# Shaping a minibinder against a WYL domain-containing protein

The starting design is a 64-residue minibinder that meets its target, a WYL domain-containing protein from Gammaproteobacteria, with several strands and a helix. The strands form backbone hydrogen bonds with the target's strands, while the helix lies across largely nonpolar side chains. All structures and outcomes here are model predictions, plausible but untested by experiment.

Target sequence: MSRTVSPYLMVYSHGSWYLAAVSEGVLKTFSLARIKFVSVQKEHFDYDPSVVAKIKEQDTIWFGQPIFNVTLEVSQDIAFYFERKALLPKQKIIEKRLDGSLVISSSAWSYNQIAPIVQYWIPNIRVISPSELDTYIRENLTSWIAQTSNEVESTAL

Starting design: MRDRVRFVDGRPEIRRSDFPSFDEYEEAALEELPEFLREQRERAERGESPLNAPYLRIEEDEDF

Predicted structure:
Amino acid sequence: MSRTVSPYLMVYSHGSWYLAAVSEGVLKTFSLARIKFVSVQKEHFDYDPSVVAKIKEQDTIWFGQPIFNVTLEVSQDIAFYFERKALLPKQKIIEKRLDGSLVISSSAWSYNQIAPIVQYWIPNIRVISPSELDTYIRENLTSWIAQTSNEVESTAL
Amino acid sequence: MRDRVRFVDGRPEIRRSDFPSFDEYEEAALEELPEFLREQRERAERGESPLNAPYLRIEEDEDF
């Protein structure tokens, strides 16, 4: 099937890349895996910046978005694991402190690429920055605690 | 080794079958298309008027 579309972003969803484009007045996503051929045309369309804003409002991962930079502290108890190999996206060890703890930086497109790793190592890891990531993780843990505590008591009914 | 991305009047064309693997096709597409799309977005941000961008023609696999 051949069609002419008004392209805006490449977006990442469920492990795959998609072209986000308007086709026949509707914003759609076209799987890169299903596209056999793509050609930039001479003809132009009226570019609508609100389409990009709409995509970004949906917390969508898109190619070229700003990278989130994260600074973490890991305790001496687990420092060896991070020194042995990179466990975080774009991991860099910034400092090894006198008590054996590490300050580590990581960079990613989304907190969802970092937060599961941080959560695995709790309580021997903490977020130094940004505070938004720290809040994100705390809210996840708080929700889990409340949910599982209530679920156990509710099941008794 | 042949250039696997074609350019027609400086405009990229990408054909999946020209690549020996999906990974190589995907790498080429992600090298060309996001850069092209970024350029158009940045022109819009600079307040160029009228705001416009080139269409893409795409061909997809049959249903699904």
């Amino acid at each position: 099937m051949s069609r002419t579309v008004s392209p805006y972003l490449m977006v990442y969803s469920h492990g795959s890349w998609y072209l986000a484009a308007v086709s026949e007045g509707v914003l759609k996503t076209f799987s890169l895996a299903r596209i056999k051929f793509v050609s930039v045309q001479k003809e132009h369309f009226d570019y609508d910046p609100s389409v990009v804003a709409k995509i970004k409002e949906q917390d969508t991962i898109w190619f070229g978005q700003p990278i989130f930079n994260v600074t973490l502290e890991v305790s001496q108890d687990i420092a060896f694991y991070f020194e042995r190999k990179a466990l975080l996206p774009k991991q860099k060890i910034i400092e090894k402190r006198l008590d054996g703890s590490l300050v580590i930086s990581s960079s990613a497109w989304s907190y969802n690429q970092i937060a599961p790793i941080v959560q695995y190592w709790i309580p021997n890891i903490r977020v130094i920055s940004p505070s938004e990531l720290d809040t994100y993780i705390r809210e996840n843990l708080t929700s889990w605690i409340a949910q599982t505590s209530n679920e156990v008591e509710s099941t008794a009914l | 080794m042949r250039d696997r991305v074609r350019f027609v009047d400086g405009r990229p064309e990408i054909r999946r079958s020209d690549f020996p693997s999906f990974d190589e096709y995907e790498e080429a597409a992600l090298e060309e298309l996001p850069e092209f799309l970024r350029e158009q977005r940045e022109r819009a941000e600079r307040g160029e008027s009228p705001l416009n961008a080139p269409y893409l023609r795409i061909e997809e696999d049959e249903d699904f």

Every mutation is in the binder, and each variant is compared with its parent, the best design so far.

## The strands and the helix face

How would you characterise binding after Glu13Gln? It is predicted to be unchanged, and the parent stays. Both side chains lie against target Phe37 and Ser39. Glutamine adds a hydrogen bond to Ser39 without evident benefit, so this strand position seems not to need a charge.

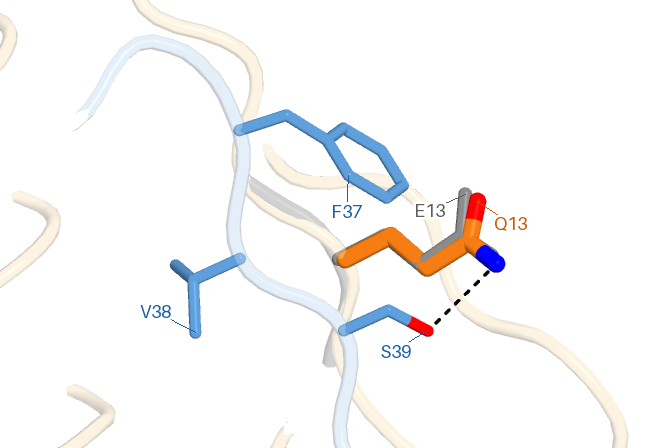
Glu13Gln beside target Phe37, Val38 and Ser39, with the old side chain gray, the new one orange and the target blue. Only one of the repeated predictions is pictured each time, with dashes for its possible hydrogen bonds; only those that persist from model to model count as bonds in the text.

Would the binder bind better or worse after Tyr55Pro? Neither: the prediction is similar, so tyrosine stays. Proline keeps this loop against target Thr4, Gln41, Glu43, His44 and Phe45. It has no backbone NH to donate, and the hydrogen bond with Glu43 disappears, apparently at little cost.

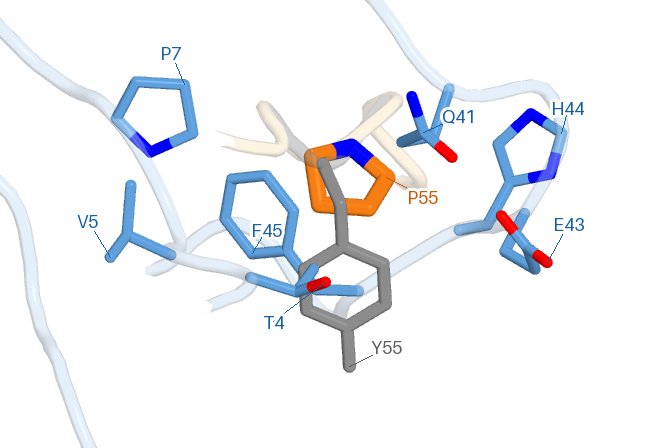
Tyr55Pro among target Thr4, Gln41, Glu43, His44 and Phe45.

What do Leu30Phe and Glu59Leu do to the interaction? They greatly loosen it in the model and are dropped. On the helix, phenylalanine keeps target Trp17 and Leu32 but trades Phe63 for Met10. On the last strand, leucine keeps its backbone pairing and adds contact with target Met1 and Lys36. However, binder Arg16 and Tyr25 lose hydrogen bonds to the target backbone, which may outweigh the added nonpolar surface.

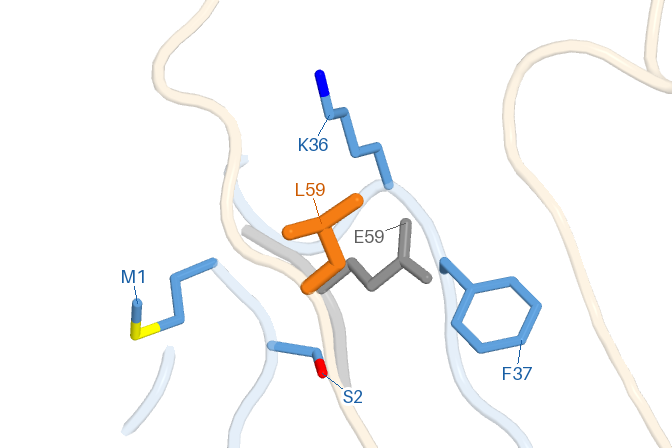
Glu59Leu with target Met1, Ser2, Lys36 and Phe37.

How does binding fare with Arg41Trp and Asp61Glu? It is predicted to be impaired, and neither is kept. Tryptophan removes a positive charge near target Lys56 and extends the helix's contact from target Val52 to Leu9, Ile55 and Lys56. In the tail, glutamate keeps hydrogen bonds with target Arg34 but loses close packing there and at Lys36. Binder Arg16 and Tyr25 again lose hydrogen bonds, a possible cause.

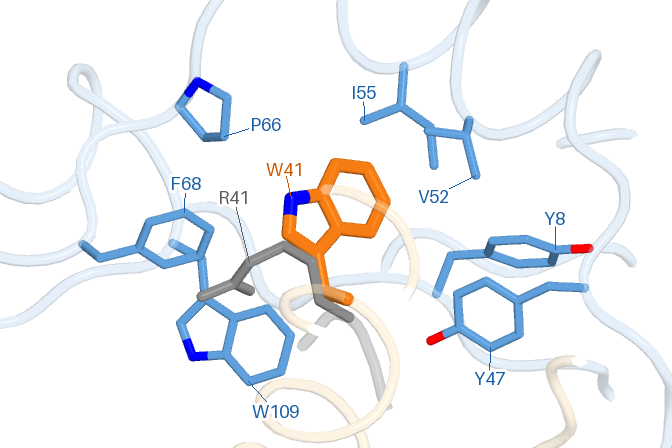
Arg41Trp near target Tyr8, Tyr47, Val52 and Ile55, with the old binder laid onto the new pose.

Is binding better or worse after Ile14Asp and Ile58Asp? Far worse, by prediction, and both are discarded. The model can no longer place the binder reliably. Both strand isoleucines rest against target Val38, and Ile58 also meets target Arg3, Val5 and Phe30. Burying carboxylates on this mostly greasy surface is probably costly, though their separate effects are unknown.

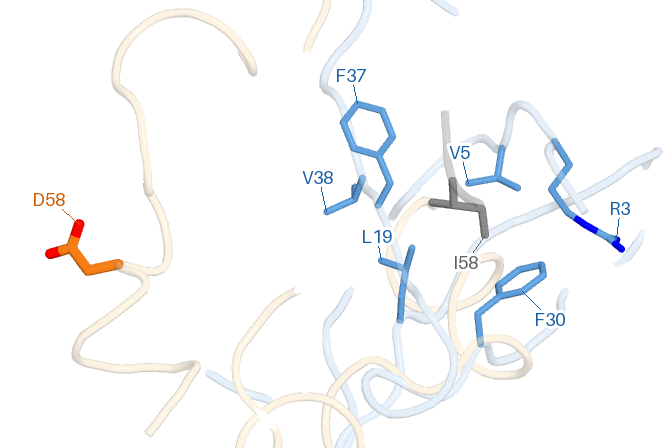
Ile58Asp laid onto the parent's pose, near target Arg3, Val5, Phe30 and Val38.

What happens to the interaction with Pro54Leu and Asp63Asn? It is predicted to hold, and the parent stays. The binder settles differently: where proline touched target Val40 and His44, leucine meets Pro7, Val38 and Val40 and pairs its backbone with Val5. Binder Arg11 loses its hydrogen bond to target Val40, so gains and losses may cancel. Position 63, in the tail, has little contact either way.

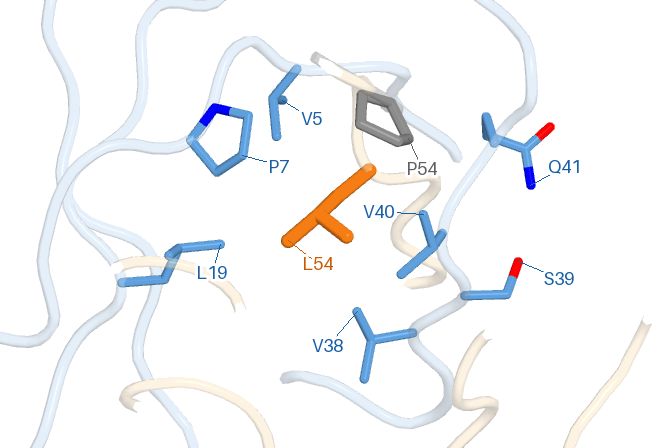
Pro54Leu near target Val5, Pro7, Val38 and Val40, with the old binder laid onto the new pose.

## Around the target's Leu32 and Arg34

What is the binding outcome of Tyr25Gln? Predicted binding is severely impaired, with no dependable placement of the binder, so tyrosine stays. From the helix, its ring leans on target Leu32 while it hydrogen bonds to the backbone of Leu32 and Ile35. Glutamine can form hydrogen bonds too, but probably lacks the reach and rigid surface to do both jobs.

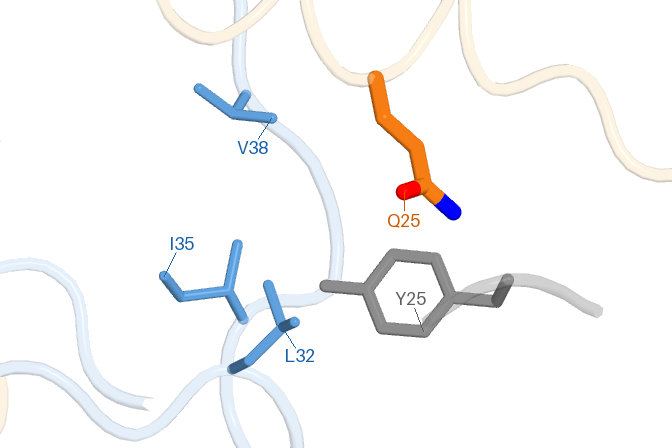
Tyr25Gln laid onto the parent's pose, beside target Leu32, Ile35 and Val38.

Would the binder bind better or worse after Asp61Glu alone? Neither, the model suggests, and the mutation is not adopted. The longer acid stays against target Arg34 and Lys36, though it loses one hydrogen bond with Arg34. This tolerance points to Arg41Trp, or the combination, as the source of the earlier decline.

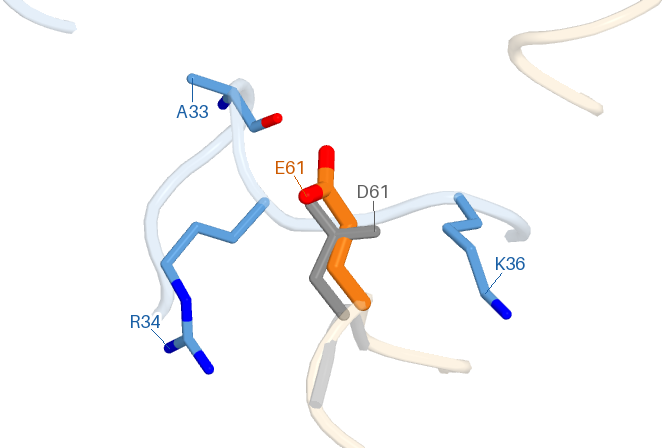
Asp61Glu beside target Ala33, Arg34 and Lys36.

What do Glu26Ser and Arg41Ile do to the interaction? Nothing notable is predicted, and the parent stands. Both shorten helix side chains: serine only grazes target Leu32, and isoleucine gives up target Val52 while removing the charge near Lys56. The original contacts may be peripheral, or the relieved repulsion may offset their loss.

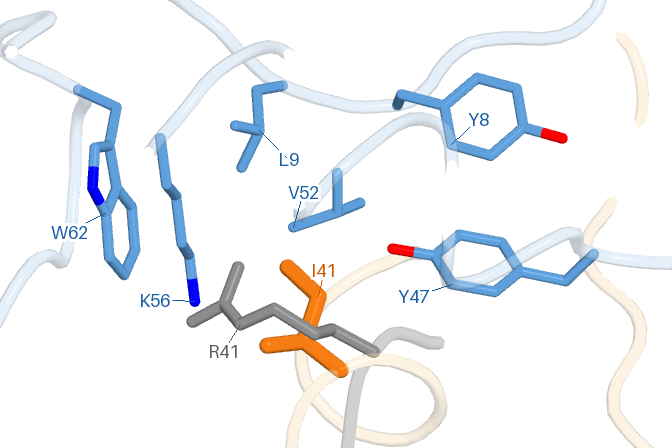
Arg41Ile near target Tyr8, Leu9, Tyr47, Val52 and Lys56.

## Along the strand edges

How would you characterise binding after Glu31His and Asn52Lys? It is predicted to improve, and this variant becomes the parent. Helix position 31 has no lasting target contact with either residue. On the strand, lysine keeps asparagine's contact with target His44 and adds a salt bridge to target Asp46. That charge pairing is the likeliest explanation, although neither mutation is tested alone.

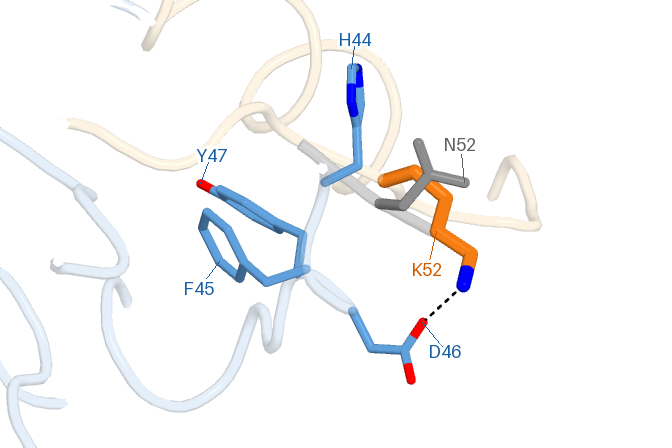
Asn52Lys beside target His44, Phe45, Asp46 and Tyr47.

Would the binder bind better or worse after Arg11Leu and Glu13Asn? Worse, in the model, so both are left behind. Leucine still touches target Val40, Gln41 and Lys42 but cannot make arginine's hydrogen bond to the Val40 backbone. Asparagine preserves contact with target Phe37 and the Ser39 hydrogen bond that glutamate makes in this parent. The loss at position 11 is thus the more visible suspect, without proof.

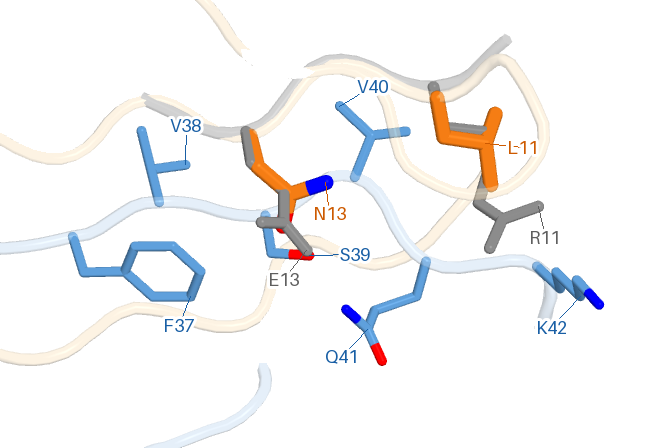
Arg11Leu and Glu13Asn along target Phe37, Ser39, Val40, Gln41 and Lys42.

What does Glu13Asp do to the interaction? It is predicted to loosen it, and glutamate stays. Aspartate loses target Phe37 and the hydrogen bond to Ser39. Since the equally short asparagine kept both, length alone is an unlikely explanation; a charge held so close to the backbone may suit this strand poorly.

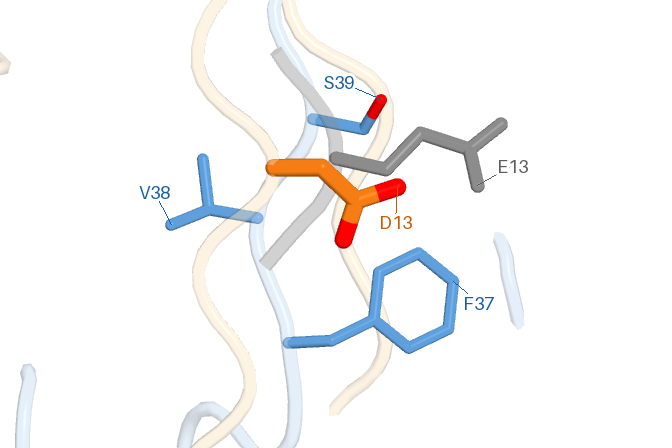
Glu13Asp beside target Phe37, Val38 and Ser39.

How does binding fare with Glu60Leu? It is expected to be unchanged, and the parent remains. At the end of the last strand, leucine gives up the salt bridge to target Arg3, keeps Phe30 and the backbone bond with Met1, and gains Ile35. Nonpolar contact may compensate for the lost charge pair.

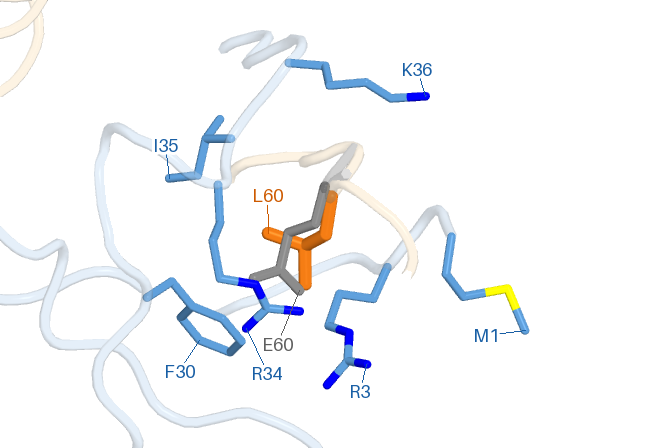
Glu60Leu among target Met1, Arg3, Phe30 and Ile35.

Is Glu13Gln better or worse on the present parent? Neither: predicted binding is again similar, and glutamate is retained. Glutamine matches its length, its contact with target Phe37 and its hydrogen bond to Ser39, which suggests that shape matters more here than the negative charge.

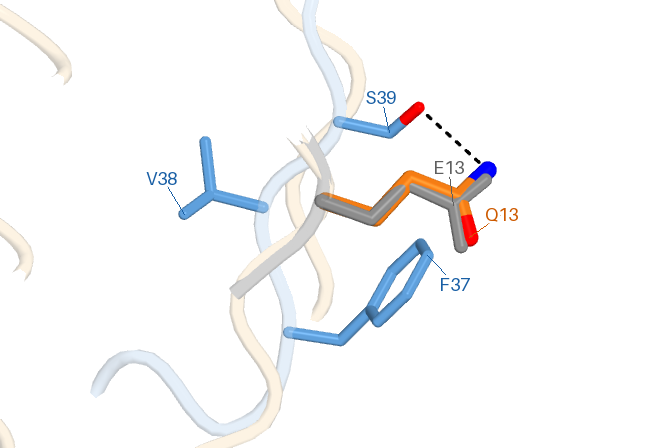
Glu13Gln with target Phe37, Val38 and Ser39.

What do Leu51Ser and Glu60Leu do to the interaction? They loosen it in the model and are not carried forward. Serine keeps the loop's backbone bond with target Tyr47 but loses leucine's packing against Tyr47 and Pro49. Leu60 again trades the salt bridge to target Arg3 for nonpolar contact. As that was tolerated alone, Leu51Ser probably accounts for the decline.

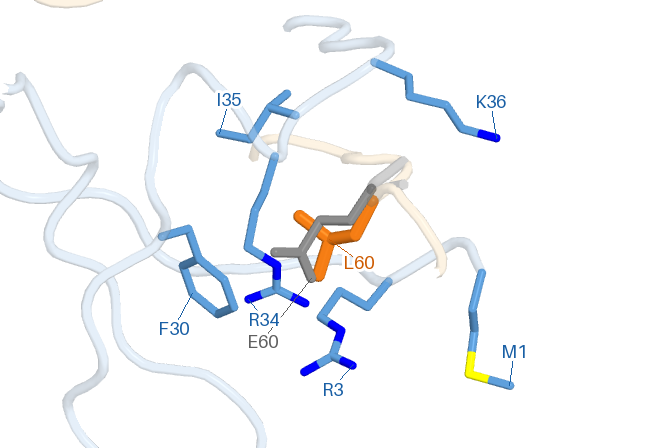
Glu60Leu near target Arg3, Phe30, Arg34 and Ile35.

What is the binding outcome of Ala53Met and Ile58Glu? Predicted binding is greatly impaired, and both are dropped. The binder sits differently, with Met53 leaving target Phe45 and Tyr47 for Pro7, Val38 and Val40. Glu58 abandons isoleucine's site by target Val5, Phe30 and Val38 and touches only Lys36. Both positions lose their backbone pairing, so added bulk, buried charge or both may disturb the strands.

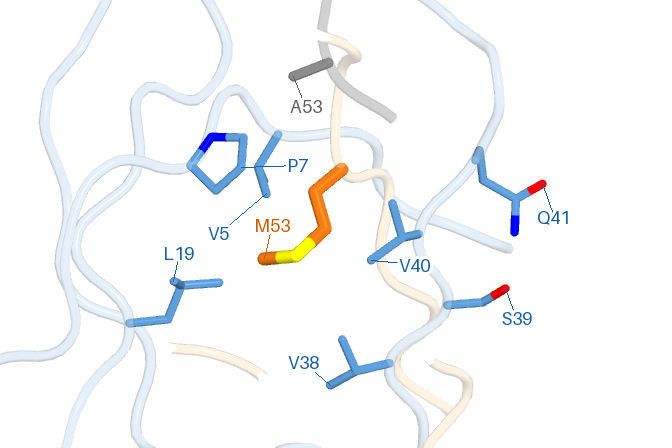
Ala53Met near target Val5, Pro7, Val38 and Val40, with the old binder laid onto the new pose.

## Where the helix meets the target

Would binding be better or worse after Glu13Asp and Ala29Pro? Much worse, by prediction, and the parent is kept. The binder moves, position 13 leaves target Phe37 and Ser39, and position 29 leaves target Leu32. Glu13Asp alone costs less, so proline probably adds to the damage by interrupting the helix's backbone hydrogen bonds.

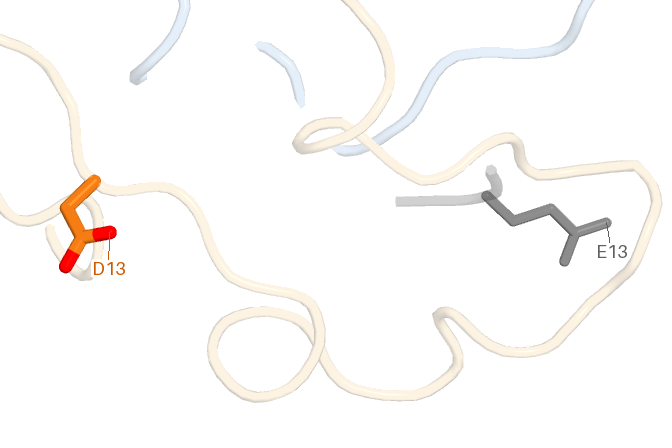
Glu13Asp with the old binder laid onto the new pose and no target residue near enough to draw.

What does Pro34Met do to the interaction? It is predicted to tighten it, making this variant the parent. Proline touched target Met10 and Phe63; methionine keeps Met10 and reaches Trp17 and Trp109 in place of Phe63. Its flexible nonpolar chain seems to suit these aromatic rings, and removing proline may also steady the helix.

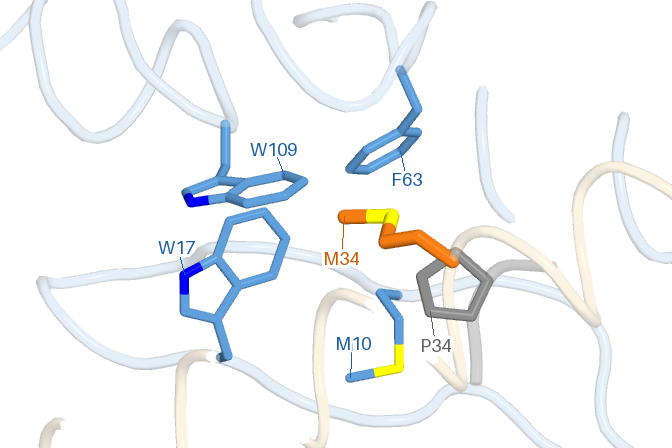
Pro34Met among target Met10, Trp17, Phe63 and Trp109.

How would you characterise binding after Leu37Val? It is predicted to be unchanged, so leucine stays. The shorter valine keeps target Tyr8 and Leu9 but no longer reaches Pro7 or Met10. Neighbouring helix residues also cover those two, which may explain the tolerance.

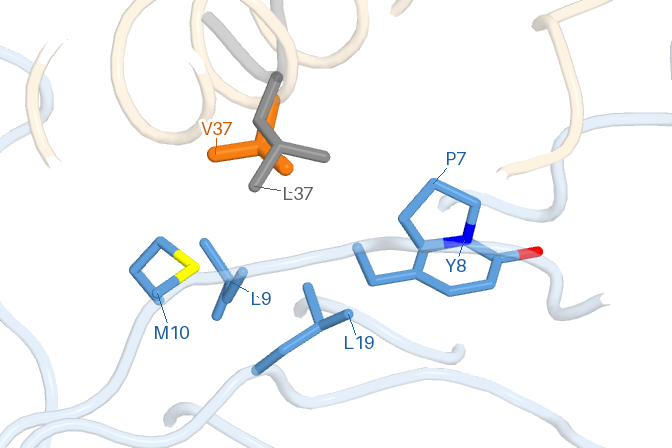
Leu37Val beside target Pro7, Tyr8, Leu9 and Met10.

## The whole interface

The best design overall carries Glu31His, Pro34Met and Asn52Lys. It is predicted to bind better than the starting design, with a confidently modelled interface.

Final design: MRDRVRFVDGRPEIRRSDFPSFDEYEEAALHELMEFLREQRERAERGESPLKAPYLRIEEDEDF

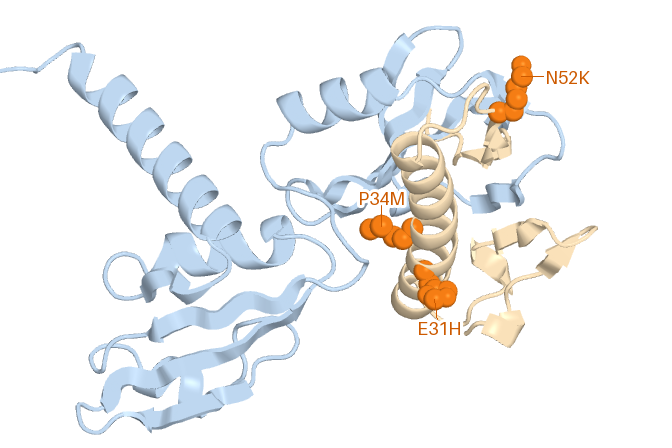
The final complex, with the target pale blue, the binder pale orange and the side chains that differ from the start as orange spheres.

The predictions favor binder strands that keep their backbone pairing, with nonpolar Ile14 and Ile58 against target Val38 and its neighbours. They favor tyrosine at 25 to grip the target's Leu32 and Ile35, methionine at 34 against the target's tryptophans, and leucine at 51 against target Tyr47. Evidence from paired mutations also supports lysine at 52 opposite target Asp46, arginine at 11, and small alanines at 29 and 53. Position 13 takes glutamate or glutamine, while 37, 55, 60 and 61 each tolerate a substitution.

The predictions discourage glutamine at 25 and aspartate at 13. Less certainly, they argue against acids at 14 or 58, proline at 29, and bulky additions that cost Arg16 and Tyr25 their hydrogen bonds to the target backbone.